A minibinder against a bacterial response regulatory domain

The starting design is a helical minibinder of 72 residues that rests mainly with its first and third helices against its target, a bacterial response regulatory domain-containing protein.

Starting design: DEKRLRKLEFIIDILFENLKDILPNLGPEDAKKEVKKLRKLLEKYAKGGISEEEFVEILEKIFEEVKKKAKQ

Target: MISWKGRESIKPLKILIVDDELLIRWSLTQALSQEGHEVMAVENATKAIDATRHHLFDYIITDLVMPELDGWTVLEFARQNHPSSRVILITAYGAEDTKKIAKERGAWAYIEKPYLIDEIKKIIKQGPQRPQGQNN

Here is the predicted structure of the unmutated complex.
């Protein structure tokens, strides 16, 4: 009898990816699914909100800048309606005070692009602390 | 353009993380073939020669092949 050690020792998390770029959604889905997690990916905030009405997610990883409704909308909705879901904001174009605002609005973590996928994995693995990125 | 370049940097990082543990399980000739496929695919995408949908479709096929061969 052969067992995968990773599979036996991993508690699968339910993770929602929200990003309007297909390649980013695919890439994050592959990376996190390889860790044994259940991953759903949607292309915009409206579909993210709809998904959270039908599924409970442990983590919601959302791009901050998206057409129409942005990642702030996803964060606000999750904080109001699904407070047990941890929202990680990702952006390529953060302003200097955007990290402070993200923390004040209850984001679990704030990550600026470019980033390594390991940074996301570390935040998810660490659990209860409130990381402020890799340097914190 | 700059947005495409940044997207490529992110994709290369993701590809490395997804494949680093799998590619060594292939024989060296199979690993060379898959890396060559990936390099050619990335070059086509960088030049704008394929759509994102086509790029993802081909990536998924390569990942499926690598995972299948690594299990043997």
């Amino acid at each position: 009898m052969i067992s995968w050690k990773g599979r036996e020792s991993i508690k699968p998390l339910k993770i929602l990816i929200v990003d309007d770029e297909l390649l980013i959604r695919w890439s994050l889905t592959q990376a996190l699914s390889q860790e044994g997690h259940e991953v759903m990916a949607v292309e915009n905030a409206t579909k993210a909100i709809d998904a959270t009405r039908h599924h409970l997610f442990d983590y919601i990883i959302t791009d901050l800048v998206m057409p129409e409704l942005d990642g702030w909308t996803v964060l606000e909705f999750a904080r109001q309606n699904h407070p047990s879901s941890r929202v990680i904001l990702i952006t390529a174009y953060g302003a200097e005070d955007t990290k402070k605002i993200a923390k004040e609005r209850g984001a679990w973590a704030y990550i600026e692009k470019p980033y390594l996928i390991d940074e996301i994995k570390k935040i998810i693995k660490q659990g209860p602390q409130r990381p402020q990125g890799q340097n914190n | 353009d700059e947005k495409r370049l940044r997207k490529l940097e992110f994709i290369i990082d993701i590809l490395f993380e997804n494949l680093k543990d799998i590619l060594p399980n292939l024989g060296p000739e199979d690993a060379k073939k898959e890396v060559k496929k990936l390099r050619k695919l990335l070059e086509k995408y960088a030049k704008g020669g394929i759509s994102e949908e086509e790029f993802v479709e081909i990536l998924e096929k390569i990942f499926e092949e690598v995972k299948k061969k690594a299990k043997q």

On binder helix 1, Lys7 forms a salt bridge with target Glu21, while Phe10, Ile11 and Ile14 cover target Leu23, Ile24, Ser27, Tyr115 and Ile117. Binder helix 3 lies across target Leu22, Leu23 and Trp26, and helix 2 reaches target Leu23 through Tyr45. However plausible, all structures and binding effects here are computed, not measured.

Each step makes one or more replacements in the parent, the best design so far, and is compared with it.

Step 1. Is F10Q+E17Q bad news for binding?

Prediction: No, it is good news, and this variant becomes the parent. On binder helix 1, Glu17 lies against target Ile117, near the like charge of target Asp118. Gln17 keeps the Ile117 contact, hydrogen-bonds to that residue's backbone and also reaches target Leu116. Binder Gln10 touches target Ile24, as Phe10 does, but loses target Tyr115. Trading repulsion for a hydrogen bond plausibly helps, although neither replacement is tested alone.

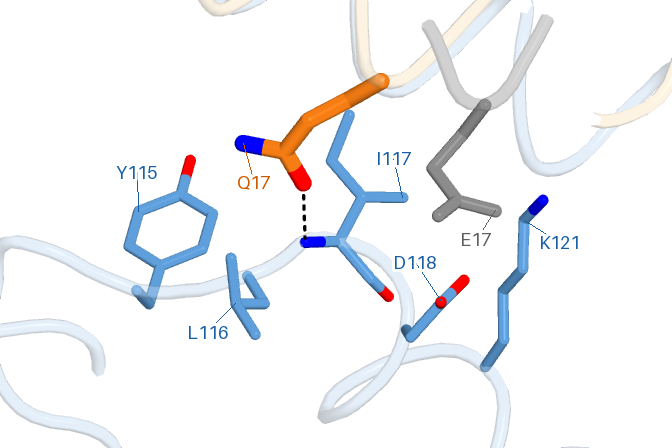
E17Q beside target Leu116, Ile117 and Asp118, with the old side chain gray, the new one orange and target residues blue. Throughout, dashed lines are the polar contacts of just the one model drawn; the description keeps to bonds found in a majority of the models.

Step 2. Is binding preserved, improved or reduced following L59M+K67S?

Prediction: Reduced, so the parent stays. In its helix 3, Leu59 rests against target Trp26 and Lys67 hydrogen-bonds to target Gln30. The variant cannot be placed reliably, so its contacts are unknown. Flexible methionine may support the tryptophan less well, and serine may be too short to reach the glutamine.

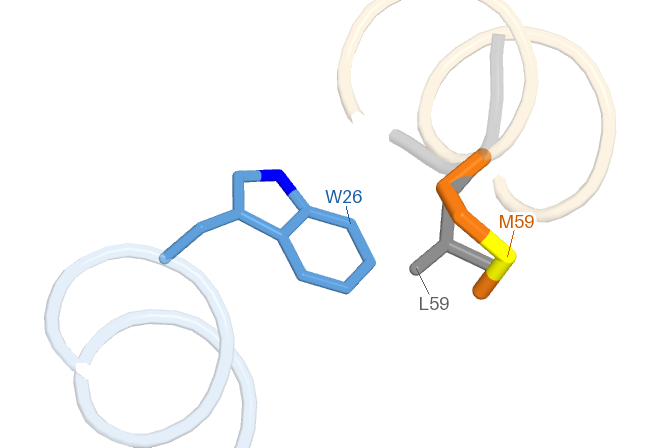
L59M beside target Trp26.

Step 3. In which direction, if any, does binding move with Q10Y+Q17V?

Prediction: Downward, and the pair is dropped. Binder Tyr10 keeps the contact with target Ile24 and adds target Pro114. Binder Val17 still touches target Ile117, but loses target Leu116 and the backbone hydrogen bond, which its side chain cannot form. That loss may matter, though the bulky tyrosine could share the blame.

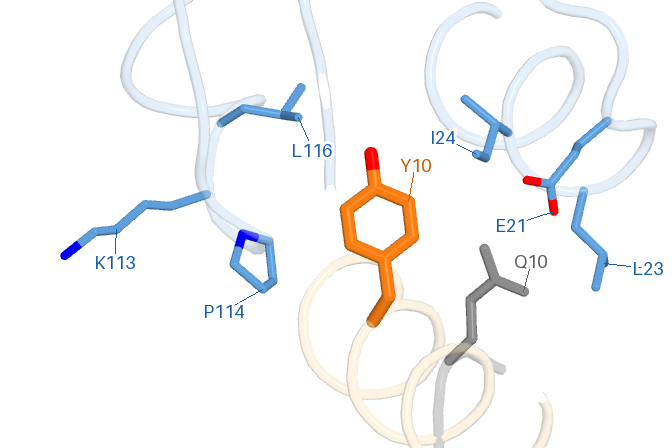
Q10Y with target Glu21, Ile24 and Pro114 among its neighbors.

Step 4. Is K67R expected to strengthen or weaken binding?

Prediction: It strengthens binding, and Arg67 is carried forward. Binder Lys67 hydrogen-bonds to target Gln30, whereas arginine only grazes target Gln30 and Gln34. New hydrogen bonds appear elsewhere, from binder Asn18 to target Gln30 and from binder Glu60 to target Trp26. The benefit may therefore be indirect, arising as nearby polar groups rearrange.

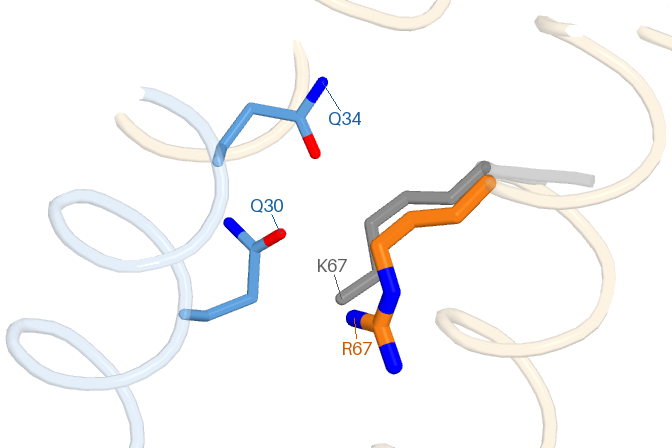
K67R beside target Gln30 and Gln34.

Step 5. Does D13L spell trouble for binding?

Prediction: Yes, binding is far weaker, and the parent is kept. Asp13, on binder helix 1, has no steady target contact in this parent, and the leucine variant finds no dependable placement. The contacts do not explain so large a loss.

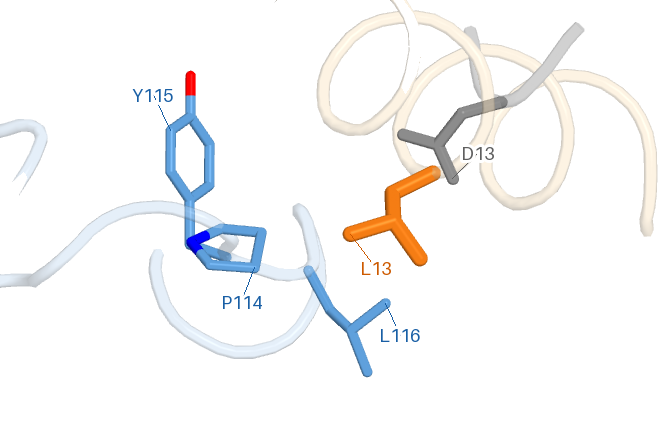
D13L near target Pro114, Tyr115 and Leu116.

Step 6. Does I11T preserve, improve or reduce binding?

Prediction: It reduces binding and is set aside. Both side chains reach target Leu23 from binder helix 1, but threonine is smaller and more polar, probably a poorer partner for leucine. Binder Gln10 also loses a hydrogen bond to target Glu21, binder Ile14 leaves target Trp26, and binder Arg67 takes over from Asn18 in bonding to target Gln30.

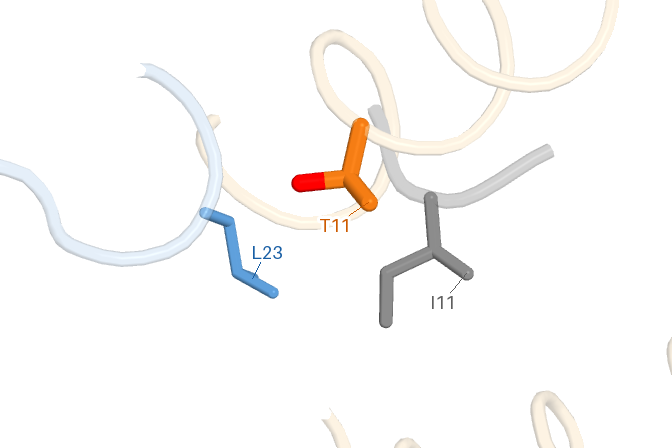
I11T beside target Leu23.

Step 7. Which way, if at all, does I14L shift binding?

Prediction: Downward, so Ile14 remains. From binder helix 1, isoleucine touches target Leu23, Trp26 and Ser27; leucine keeps only Ser27 and adds target Ile117. Among other changes, binder Gln10 loses its bond to target Glu21 and binder Glu53 leaves target Leu22, although binder Asn18 gains a bond to the backbone of target Ser27. The two side chains are equal in size, which suggests that their branching matters.

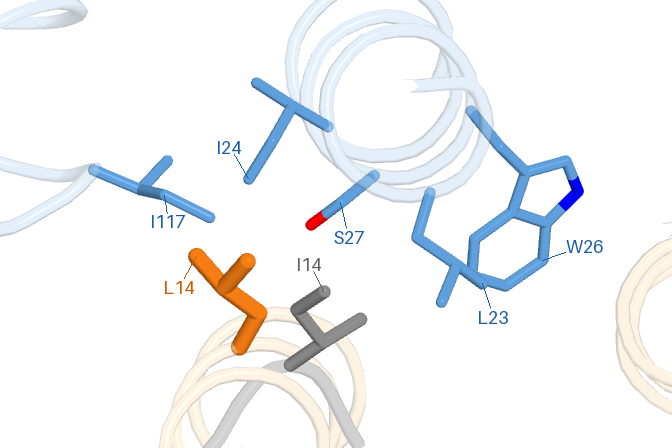
I14L among target Leu23, Trp26, Ser27 and Ile117.

Step 8. Should E60V+F63R strengthen or weaken binding?

Prediction: It weakens binding greatly and is discarded. In the parent's helix 3, Glu60 hydrogen-bonds to target Trp26, and Phe63 lies against target Trp26 and Gln30. No trustworthy complex emerges for the variant. Removing a hydrogen-bond acceptor while swapping an aromatic ring for a charge may leave the tryptophan without suitable partners.

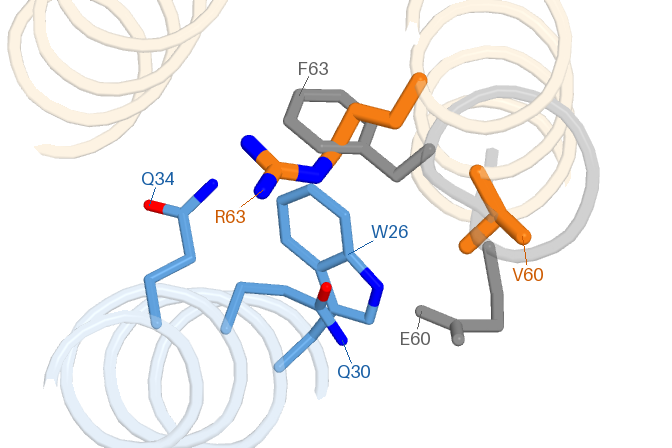
E60V+F63R near target Trp26, Gln30 and Gln34.

Step 9. Is E60H bad news for binding?

Prediction: Yes, and the parent keeps Glu60. Binder His60 retains the hydrogen bond to target Trp26, leans against that residue and also bonds to target Gln30. Elsewhere, binder Arg67 replaces Asn18 as a partner of target Gln30, and binder Asp21 loses a salt bridge with target Lys121. The losses may outweigh the local gains.

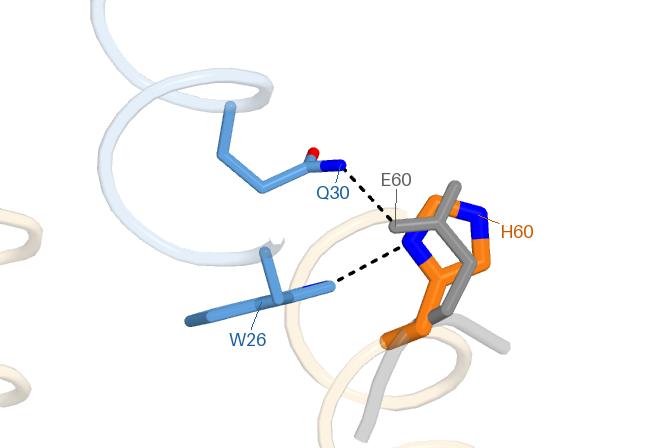
E60H beside target Trp26 and Gln30.

Step 10. After E60R+F63S, is binding preserved, improved or reduced?

Prediction: Sharply reduced, leaving the parent unchanged. The variant has no convincing position on the target. As in step 8, it gives up both binder Glu60, which bonds to target Trp26, and binder Phe63, which covers target Trp26 and Gln30. This patch seems important, but neither step separates the two positions.

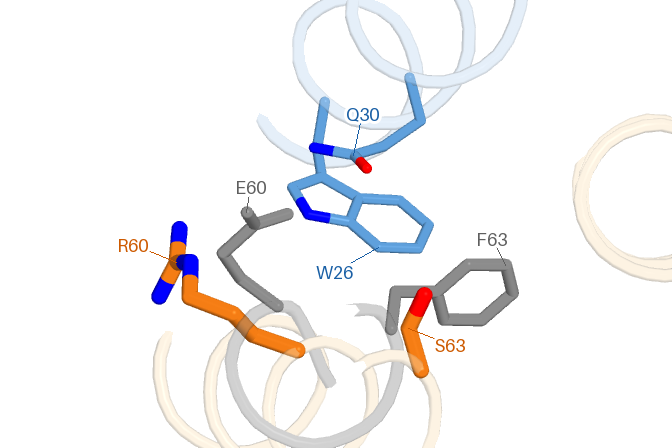
E60R+F63S near target Trp26 and Gln30.

Step 11. For P24S+K47R, what is the direction of any change in binding?

Prediction: Steeply downward, and neither replacement is kept. Binder positions 24, in helix 1, and 47, in helix 2, lack steady target contacts before and after. Yet the interface rearranges: binder Ile14 trades target Leu23 and Trp26 for Ile117, and binder Gln10 loses its bond to target Glu21. Removing a rigid proline might alter the binder's shape, but the contacts give no clear cause.

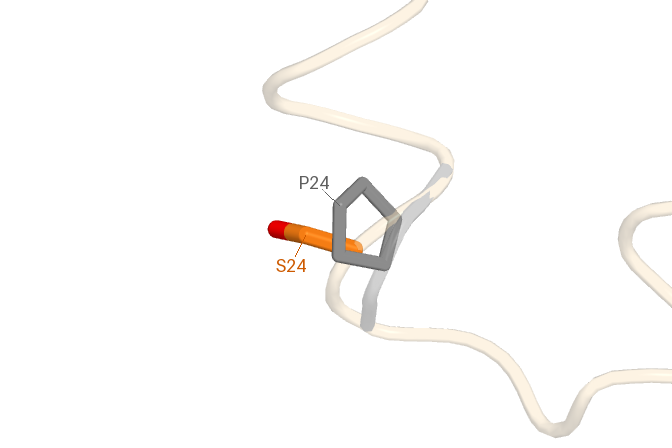
P24S, with no target residue close enough to be drawn.

Step 12. Is K7L+N18L expected to strengthen or weaken binding?

Prediction: It strengthens binding, giving a new parent. On binder helix 1, the salt bridge from Lys7 to target Glu21 gives way to Leu7 lying against target Glu21 and Ile24. Binder Asn18's hydrogen bonds to target Ser27 and Gln30 give way to Leu18 lying against target Gln30 and Gln34.

The binder shifts, so that its Lys3 now pairs with target Glu21, its Gln10 bonds to the backbone of target Tyr115, and its Ile14 leaves target Leu23 and Trp26. Added nonpolar contact, with the acid still paired, may explain the gain, but neither leucine can be credited alone.

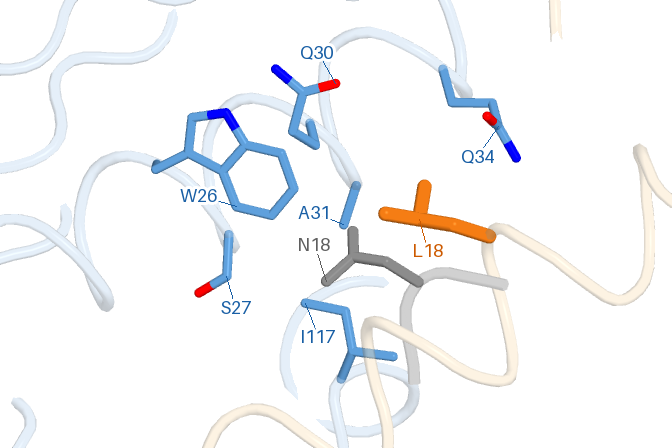
N18L among target Ser27, Gln30, Ala31 and Gln34.

Step 13. Would I11T+D13L be bad for binding?

Prediction: Yes, so the parent stands. Binder Ile11 sits against target Leu23 and Ser27, which Thr11 only brushes. Binder Asp13 now touches target Leu116 and hydrogen-bonds to the backbone of target Ile117; Leu13 touches target Pro114 and Leu116 but cannot make that bond. Looser packing and the missing bond could both contribute.

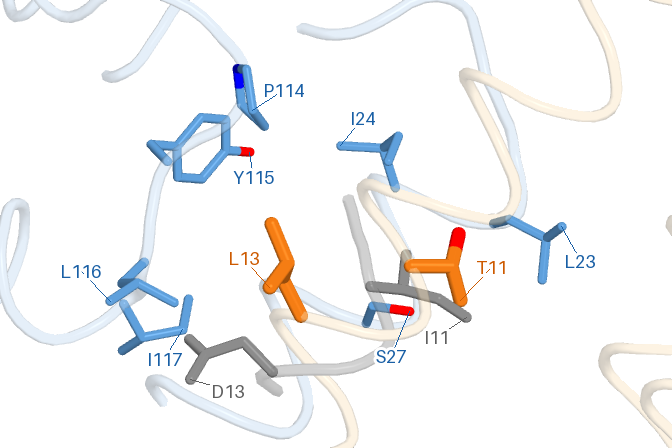
I11T+D13L near target Leu23, Ser27, Pro114, Leu116 and Ile117.

Step 14. Is binding preserved, improved or reduced with I14L+E60R?

Prediction: Greatly reduced, and the pair is rejected. In the parent, Ile14 contacts target Ser27 and Ile117, while Glu60 just skims target Trp26. The variant sits differently on the target, and neither new side chain makes a steady contact. Together they seem to disfavor the parent's arrangement.

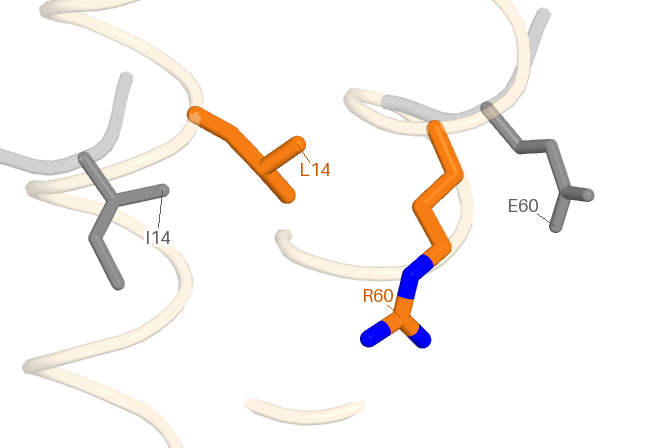
I14L+E60R with the old binder laid onto the new pose, and no target residue close enough to be drawn.

Step 15. In which direction, if any, does I11T+I14L move binding?

Prediction: Far downward, so both isoleucines stay. Binder Thr11 keeps target Leu23 but loses target Ser27. Binder Leu14 keeps target Ser27 and Ile117 and adds target Leu28, while binder Tyr45 comes away from target Leu23. Each replacement is unfavorable alone in an earlier parent, so their costs may add up.

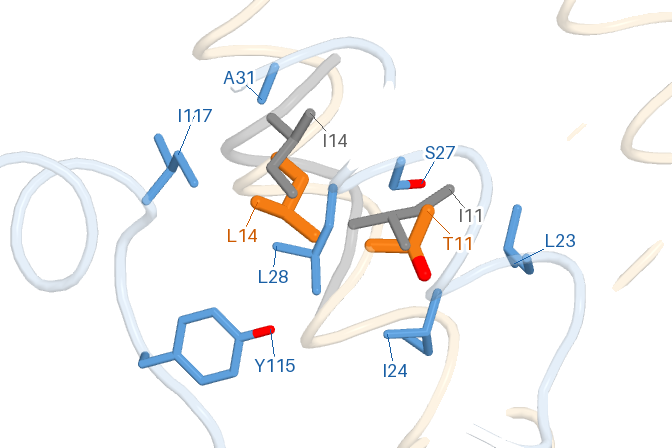
I11T+I14L among target Leu23, Ser27, Leu28 and Ile117.

Step 16. Should binding strengthen or weaken with I14L+E43Q?

Prediction: It weakens greatly, and the parent is retained. Binder Leu14 again adds target Leu28 to the contacts with Ser27 and Ile117, and binder Leu18 gains target Ala31. Position 43, on binder helix 2, has no steady target contact as either residue. The contacts leave this drop unexplained, though step 7 casts suspicion on Leu14.

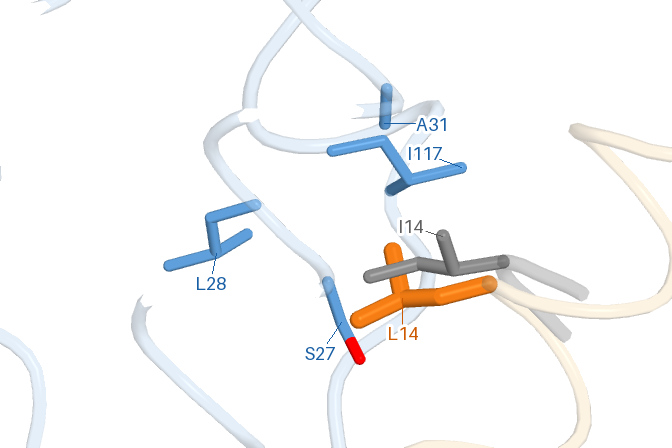
I14L beside target Ser27, Leu28, Ala31 and Ile117.

Step 17. Is D13L+I14L bad news for binding?

Prediction: Yes, and it is not carried forward. Binder Leu13 gains target Pro114 but forfeits the aspartate's bond to the backbone of target Ile117. Binder Leu14 adds target Tyr115 to Ser27 and Ile117. Binder Gln17 picks up the backbone bond, but binder Ile11, Leu15 and Leu18 lose target Ser27, Trp26 and Gln34, respectively, suggesting that helix 1 is less well seated.

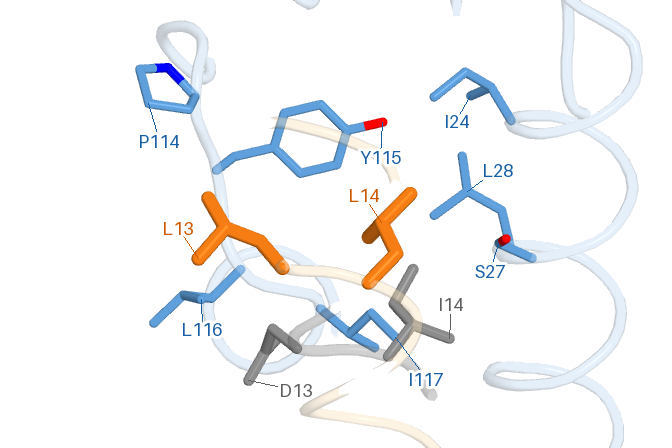
D13L+I14L near target Ser27, Pro114, Tyr115, Leu116 and Ile117.

Step 18. Does E34F+Y45F leave binding preserved, improved or reduced?

Prediction: Reduced, so the parent stays. On binder helix 2, position 34 has no steady target contact before or after, and Phe45 touches target Leu23 as Tyr45 does. Gains elsewhere, including a hydrogen bond from binder Asp21 to target Gln34, do not explain the decline. Losing polar groups might unsettle the binder itself.

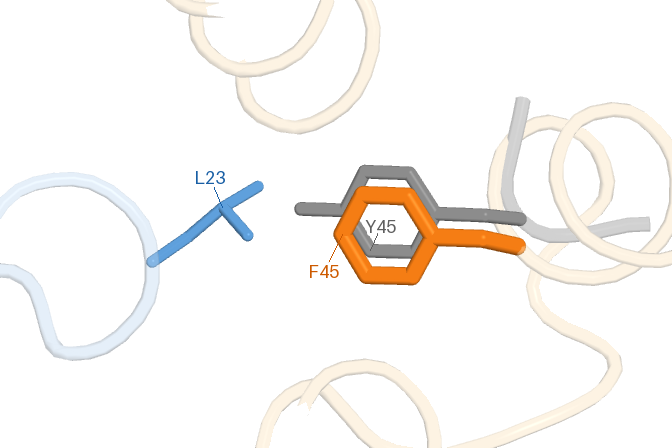
Y45F beside target Leu23.

The best design overall comes from step 12 and carries K7L+F10Q+E17Q+N18L+K67R. It is predicted to bind far better than the starting design, with a confidently modelled interface.

Final design: DEKRLRLLEQIIDILFQLLKDILPNLGPEDAKKEVKKLRKLLEKYAKGGISEEEFVEILEKIFEEVRKKAKQ

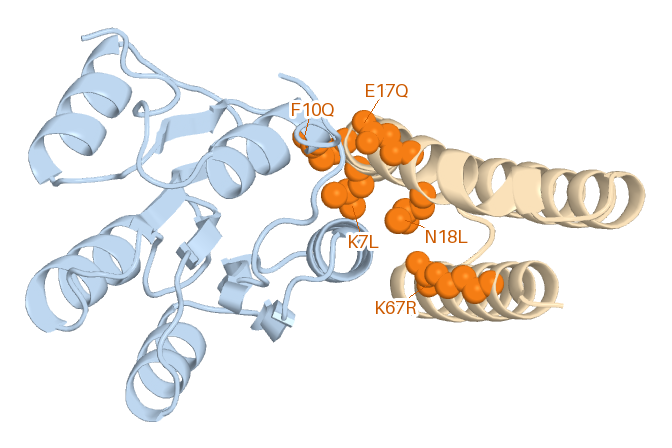
The whole final complex, with the target pale blue, the binder pale orange and side chains that differ from the start as orange spheres.

Against this target, the predictions favor nonpolar cover for the patch formed by target Leu22, Leu23, Ile24 and Trp26. Binder Leu7, Ile11, Tyr45, Phe55 and Val56 meet the aliphatic residues, while binder Leu15, Val56, Leu59 and Phe63 surround the tryptophan. Isoleucine is preferred over threonine at binder position 11, and over leucine at position 14, which faces target Ser27 and Ile117. Binder Leu18, favored together with Leu7, rests on target Gln30 and Gln34.

Around that core, the predictions favor matched polar groups. Binder Gln10 and Asp13 bond to the target's backbone at Tyr115 and Ile117, and neutral binder Gln17 meets target Asp118. Binder Lys3 and Arg6 pair with target Glu21, and the long binder Arg67 reaches target Gln30 and Gln34.

The predictions disfavor leucine at binder position 13, histidine at 60, and paired replacements that remove binder Leu59 or Phe63 from target Trp26. They also caution against assuming that positions away from the interface are free to change, or that extra contacts at one residue make a better design.